A tryptophan on one of the target's strands offered a broad aromatic face to the binder, in a site otherwise lined with hydrophobic and polar side chains and a proline-rich stretch. The target was an N-acetyltransferase from Yersiniaceae, and the binder a helical miniprotein of 74 residues. All structures and binding effects described here were computed, and none was measured.

Target sequence: MSMLTIRTAGVADAEILQQVARDTYLHHFSHLWLAAEEMEEYLAEEYGREALAASLADPAILWLLAERENQPIGFAKVWWDRPRPDNGEPGALLQKLYFLPEETGKGHGRHLLHRVIDEAKQRHQPTLWVTVLQDNNHGRDFYIKQGMVTVETLPFSSASQRSLMDVLAMPLAG

Starting binder: MSEIEKKIFEKFDRIYFGGDGRFHSFDDFYESFKELLSSPEAREILQEMIDYYYSRGEFTAVVYGRYLLKKIDE

Here is the predicted structure of the unmutated complex.
């Protein structure tokens, strides 16, 4: 049984990060796109080597890589000092936390989130927060089980549907 | 795409996804857009921007976009 390792990603990891970010995006979000060509353009902008290298060098951003047997299986992206939508308090924004589908259900998310919490505490962030669709029961339940609470619910509507977004947060004092 | 639309999209992208416009409060966030949001097109452009990010799974960008939309409505 191979061990999960979690490490801070640096500029030299842009290629491996691109690989895992692209693979997880395709699994989670490709169904939202009508045109695959437009999705590929977005992925080239968001997860292109140059874009990733810039964000990996940005001191306001932390990227974490989760690996097994030297293979990327997941990642997290965290911003420091981002104002919470409910009260304006700046804190650690967990912008992305994703695993390859075959790696879900094995406790890896908990380990990665605990590492995010530890890193945020070292950076003296007073709170950790995340935005999740209310209908994403698995994601929302995961965060709640780890001690986060809903601090705001915001309606969103598009031309074809209405959705609710939850802002989940936890204190990091201490 | 109009010139004001390009400016709003590019500025939001730079502030939210880049290091250029790091901010520590919603007041700073709104102030950086205030001039652009005075345009009569601003409400429609913000809604298009919000829809754009929603379709890409960028839900925190949607929340920040809705904050700007709320500020326009006063």
């Amino acid at each position: 049984m191979s061990m999960l390792t979690i490490r801070t990603a640096g500029v030299a990891d842009a290629e491996i990060l691109q690989q895992v970010a692209r693979d997880t995006y395709l699994h989670h979000f490709s169904h939202l796109w009508l045109a695959a060509e437009e999705m590929e353009e977005y992925l080239a902008e968001e997860y292109g080597r140059e874009a990733l290298a810039a964000s990996l060098a940005d001191p306001a951003i932390l990227w974490l890589l989760a690996e097994r047997e030297n293979q990327p299986i997941g990642f997290a992206k965290v911003w420091w000092d981002r104002p919470r939508p409910d009260n304006g308090e700046p804190g650690a924004l967990l912008q992305k936390l994703y695993f390859l589908p075959e790696e879900t259900g094995k406790g890896h998310g908990r380990h990665l989130l605990h590492r995010v919490i530890d890193e945020a505490k070292q950076r003296h962030q007073p709170t950790l927060w995340v935005t999740v669709l209310q209908d994403n029961n698995h994601g929302r339940d995961f965060y709640i089980k780890q001690g986060m609470v809903t601090v705001e619910t915001l309606p969103f509507s598009s031309a074809s549907q209405r959705s609710l977004m939850d802002v989940l947060a936890m204190p990091l004092a201490g | 795409m109009s010139e004001i639309e390009k400016k709003i999209f590019e500025k939001f992208d730079r502030i939210y996804f880049g290091g250029d416009g790091r901010f520590h409060s919603f007041d700073d966030f709104y102030e950086s857009f205030k001039e652009l949001l005075s345009s009569p097109e601003a409400r429609e452009i913000l809604q298009e921007m919000i829809d754009y990010y929603y379709s890409r799974g960028e839900f925190t960008a949607v929340v920040y976009g809705r904050y700007l939309l709320k500020k326009i409505d006063e």

Each step altered the best binder so far, called the incumbent, and was judged against it.

The first step introduced Y54F, and the binder was predicted to hold the target as before. In the binder's third helix, Tyr54 had packed against target Phe156 and hydrogen-bonded to Gln161 and Ser163. Phenylalanine gave up those bonds but lay against target Leu133, Phe156 and Gln161, so the added packing may have offset the missing hydroxyl. Tyrosine stayed.

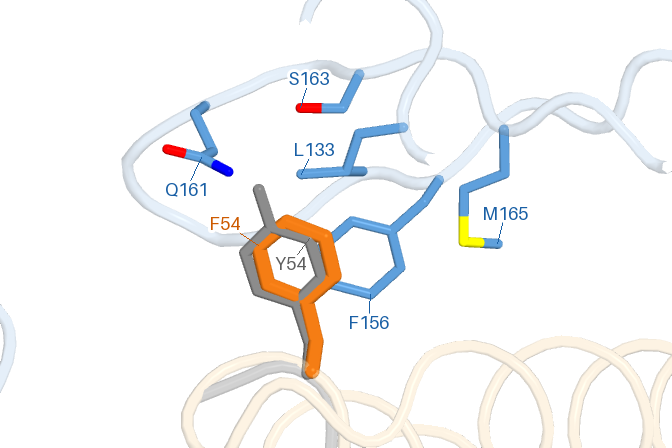
Y54F beside target Leu133, Phe156, Gln161 and Ser163, with the old side chain gray, the new one orange and target residues blue. Here and below, any dashes link polar atoms that lie close in one sampled model; the text follows the consensus of the predictions, so the two can differ.

The T60S change, in the fourth helix, was classed as neutral for predicted affinity. Binder Thr60 had rested on target Leu93 and Trp129 and hydrogen-bonded to Thr131. Serine, a methyl group smaller, lost the tryptophan but kept Leu93 and a backbone hydrogen bond with Thr131. Binder Tyr16 meanwhile traded its bond to target Gln95 for contact with Leu93. The incumbent stood.

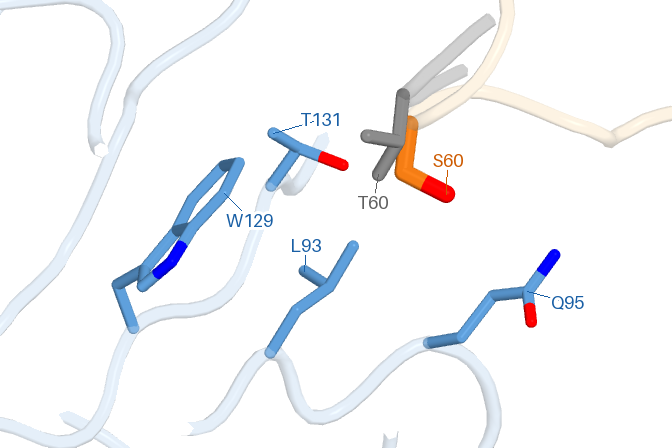
T60S among target Leu93, Gln95, Trp129 and Thr131.

V63A gave a far worse binder in the prediction. Val63, in the binder's fourth helix, had nestled among target Pro85, Leu154 and Met165. With alanine, no reliable bound arrangement emerged, so there were no new contacts from which to read a cause. Valine was retained.

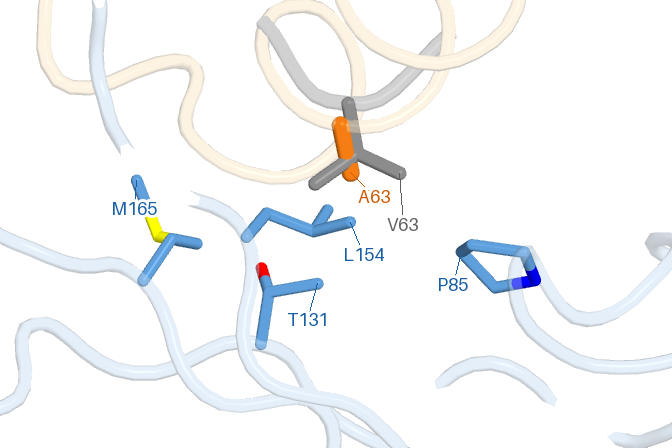
V63A with target Pro85, Thr131, Leu154 and Met165.

For I50W, computed binding was steady. Isoleucine and tryptophan at this third-helix position both leaned on target Phe156. The larger ring found no further partner, which may explain why it earned nothing, and it was set aside.

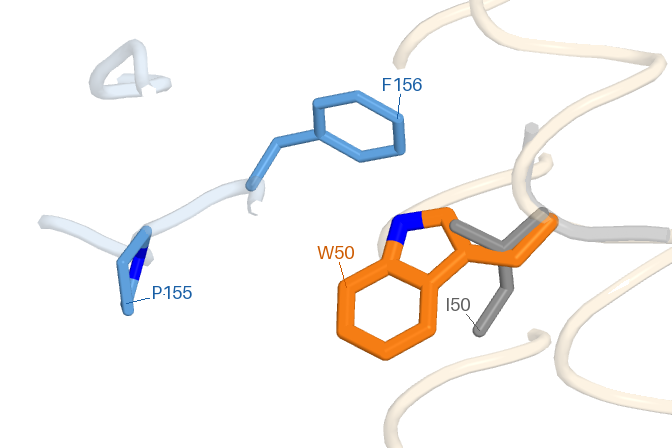
I50W next to target Pro155 and Phe156.

Once F26L was in place, the binder was predicted to grip more tightly. Phe26, in its second helix, had covered target Pro83, Arg84, Pro85 and Gly88, and leucine kept all but Arg84. Proline rings offer a nonpolar surface, and a compact aliphatic side chain perhaps fitted this one more comfortably, although the contacts alone did not explain the gain. This variant became the incumbent.

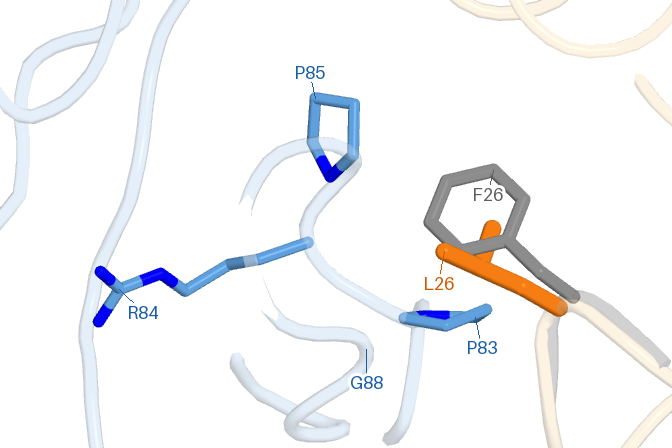
F26L against target Pro83, Arg84, Pro85 and Gly88.

The next change, F59M, reduced predicted affinity. Phe59, in the binder's fourth helix, had packed on target Leu133 and Met165. Methionine reached both and Thr131 too, while binder Val63 lost touch with target Val167. A flexible chain probably filled this hydrophobic recess less well than a flat, rigid ring. Phenylalanine was kept.

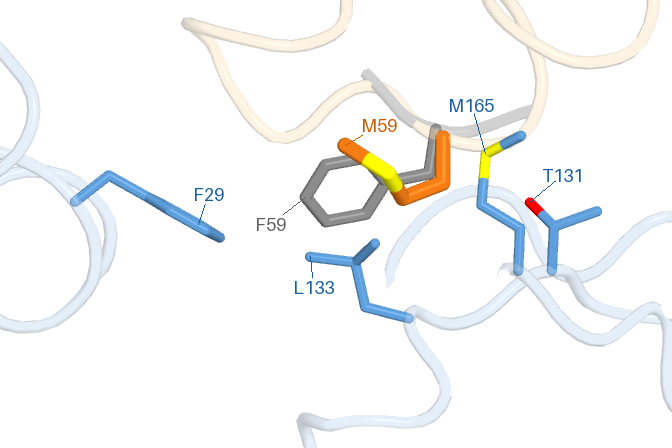
F59M among target Phe29, Thr131, Leu133 and Met165.

G21D with S25V made a poorer binder by the calculation and was dropped. Both lay in a binder loop, where position 21 had no stable target contact and position 25 only grazed target Pro83, before and after. Elsewhere, binder Glu58 gained a hydrogen bond to target Gln95, and binder Thr60 lost its bond to Thr131. The loop's preferred shape may have been disturbed, but neither change could be singled out.

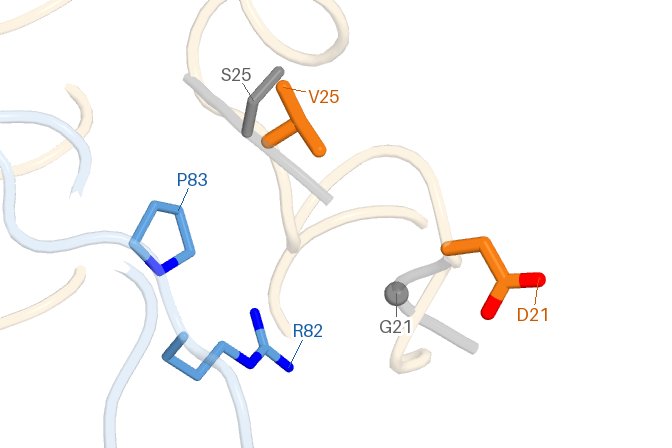
G21D and S25V, with target Arg82 and Pro83.

For R56L together with F59M, predicted binding was much lower. At the end of the binder's third helix, leucine preserved the packing of Arg56 on target Trp33 and Tyr42 and its backbone hydrogen bond with Tyr25. Binder Met59 retained only target Leu133. The fall exceeded that for F59M alone, suggesting that arginine mattered too, perhaps because its flat, charged end suits aromatic rings. The pair was discarded.

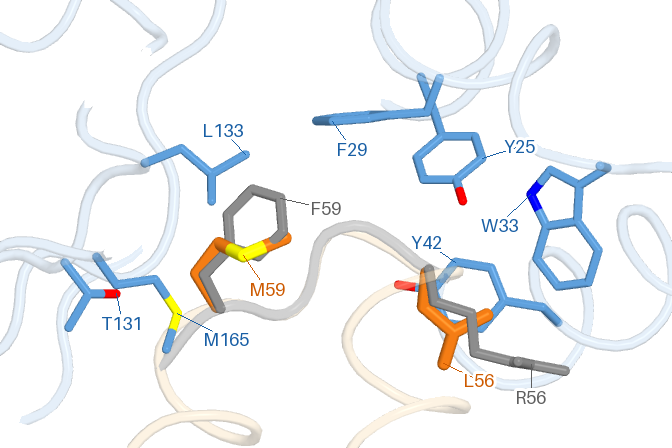
R56L and F59M with target Tyr25, Phe29, Trp33, Tyr42, Leu133 and Met165.

With E58Q, the binder was expected to bind about as before. Glu58, in the binder loop preceding the fourth helix, had hydrogen-bonded to target Tyr42 and formed a salt bridge with Lys96, but sat near the like-charged Glu46. Glutamine gave up the salt bridge and hydrogen-bonded to both Tyr42 and Glu46. Lost attraction and relieved repulsion seemed to cancel, and glutamate remained.

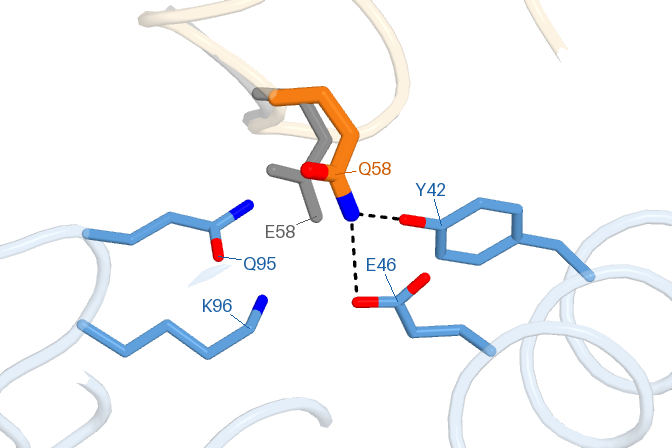
E58Q among target Tyr42, Glu46, Gln95 and Lys96.

The combination of G18L and L26W lowered computed affinity. In the binder's first helix, Gly18 had brushed target Trp79, whereas leucine met Ala51. Binder Trp26 kept target Pro83 and Pro85, lost Gly88, and packed on Arg84 while bonding to its backbone. Farther off, binder Phe59 parted from target Met165. The added bulk may have shifted the binder, though either change could have been responsible. Neither was kept.

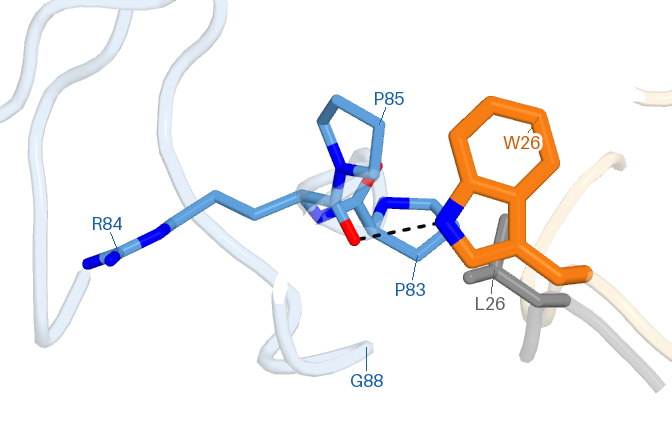
L26W against target Pro83, Arg84, Pro85 and Gly88.

S55M brought no real change in predicted binding. Ser55, in the binder's third helix, had only skimmed target Leu32 and Trp33, and methionine settled onto Leu32. This hydrophobic contact was apparently too peripheral to count, and serine stayed.

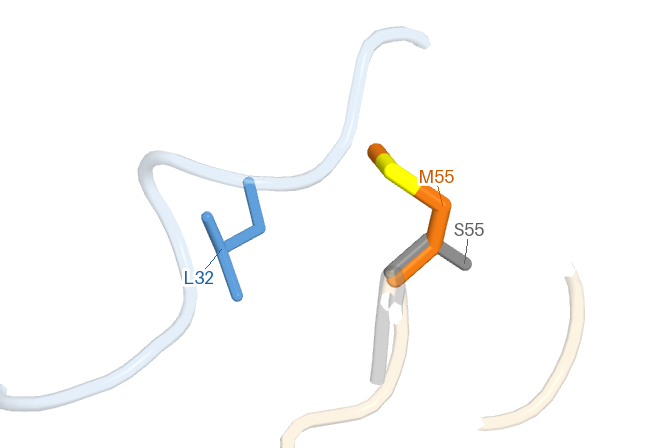
S55M beside target Leu32.

For V63A, now made on the Leu26 incumbent, predicted binding was higher. Binder Val63 had packed on target Pro85, Thr131, Leu154 and Val167, while alanine made only light contact with the first three and Met165. Binder Ile50 and Tyr54 also left target Phe156, and binder Thr60 lost its bond to Thr131, so the contacts did not account for the gain. The same change had fared badly alongside Phe26. Since positions 26 and 63 both touched target Pro85, their effects may have been coupled, though the earlier result could also have reflected an uncertain model. Alanine was carried forward.

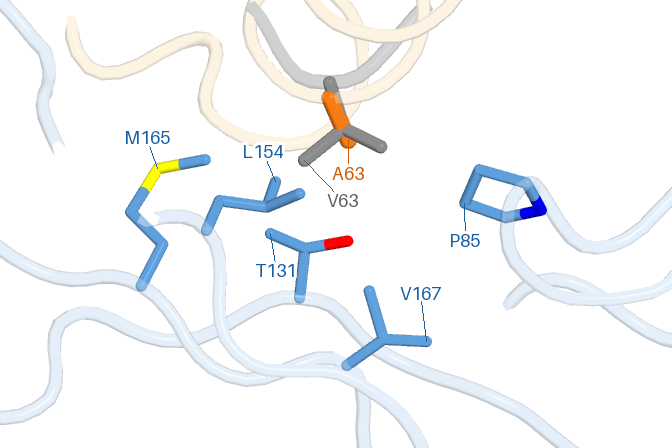
V63A with target Pro85, Thr131, Leu154, Met165 and Val167.

Once F59M and R66Q were introduced, the modelled binder held on more loosely. Binder Met59 kept target Thr131, Leu133 and Met165 but lost the aromatic partner Phe29. Further along the fourth helix, Arg66 had rested on target Ser157, and glutamine instead bonded to the backbone of Pro155. The earlier cost of F59M made it a plausible cause, leaving the effect of R66Q unresolved. The incumbent stood.

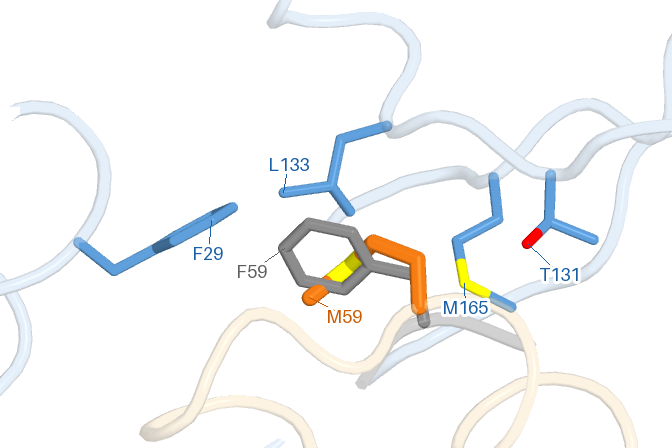
F59M with target Phe29, Thr131, Leu133 and Met165.

Q47K proved neutral in the calculation. Gln47, in the binder's third helix, had lain at the fringe of target Ser157 and Ser158, and lysine just reached Ser157. The new charge found no acidic partner on the target, and the change was not adopted.

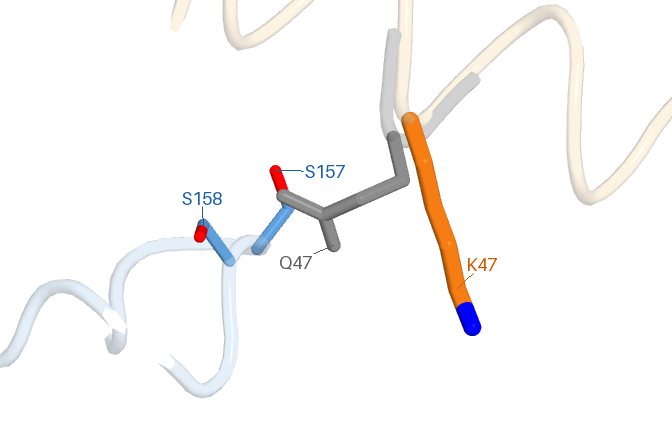
Q47K near target Ser157 and Ser158.

Q47K combined with T60S gave a better predicted binder. Binder Lys47 remained marginal to target Ser157 and Ser158, and binder Ser60 packed on target Leu93 and Trp129 as threonine had. Binder Ala63 now rested on target Pro85, hinting that the smaller serine let the fourth helix sit closer. Each change had been neutral alone, T60S on an earlier background, so neither could take the credit. Both entered the incumbent.

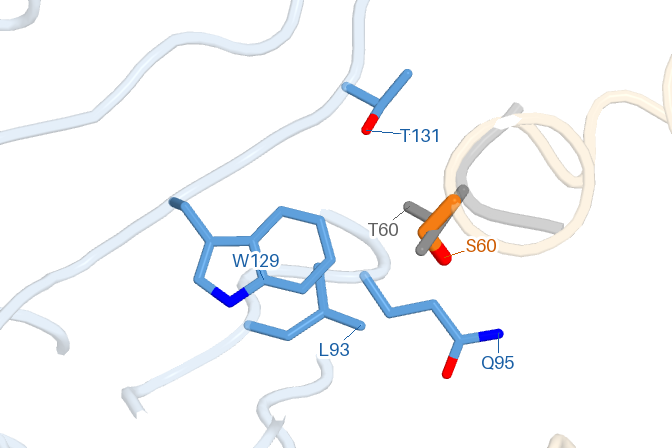
T60S with target Leu93, Gln95, Trp129 and Thr131.

For S55K with F59M, computed binding was far lower. Binder Lys55, like serine, only grazed target Tyr25, Leu32 and Trp33, additionally brushing Ser160. Binder Met59 gained a backbone hydrogen bond with target Thr131 but lost Phe29 and Met165, and binder Tyr16 and Tyr54 each lost a hydrogen bond. A charge beside a largely nonpolar patch may have compounded the loss of the ring. The pair was rejected.

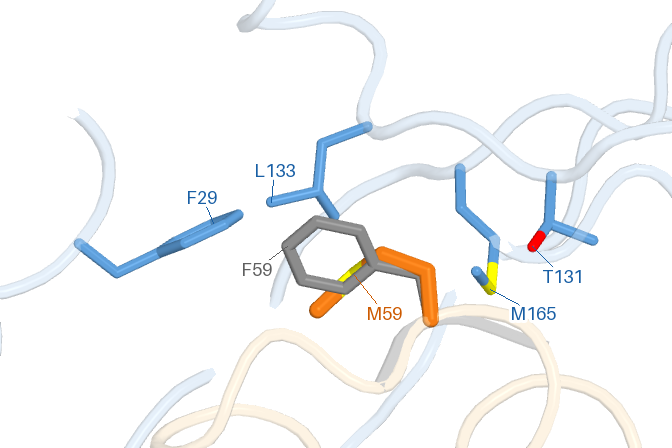
F59M beside target Phe29, Thr131, Leu133 and Met165.

The best design therefore carried F26L, Q47K, T60S and V63A. It was predicted to bind far better than the starting binder, with a confidently modelled interface.

Final binder: MSEIEKKIFEKFDRIYFGGDGRFHSLDDFYESFKELLSSPEAREILKEMIDYYYSRGEFSAVAYGRYLLKKIDE

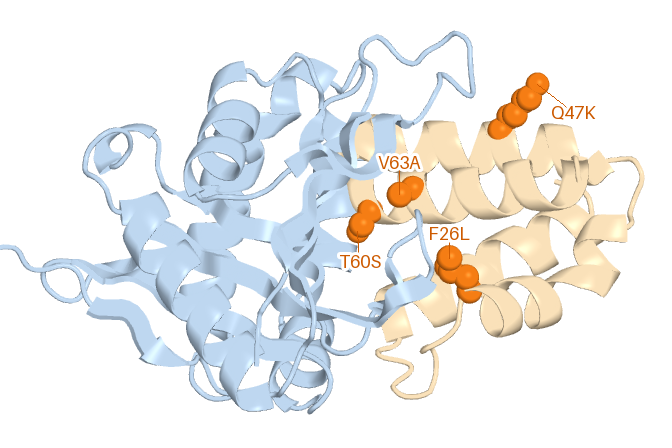
The final complex, with the target pale blue, the binder pale orange and the side chains that differ from the start as orange spheres.

The predictions favored an aromatic ring at binder position 59, set among target Phe29, Thr131, Leu133 and Met165; every variant with methionine there fared worse. They favored leucine at binder position 26, over target Pro83 and Pro85, and, with that leucine present, alanine at 63. A small hydroxyl-bearing residue suited position 60, against target Leu93 and Trp129. Binder Arg56 appeared worth keeping against target Trp33 and Tyr42, while position 54 accepted tyrosine or phenylalanine and position 58 glutamate or glutamine. Binder Tyr16 and Tyr64, never varied, supplied hydrogen bonds to target Gln95 and the Pro83 backbone, respectively.

Larger hydrophobic side chains at binder positions 50 and 55 brought no predicted benefit. On the weaker evidence of paired changes, the predictions disfavored bulk at 18 and 26, aspartate and valine in the loop at 21 and 25, and lysine at 55. Overall, they favored compact side chains around one well-seated aromatic ring, with each change judged in the company of its neighbors.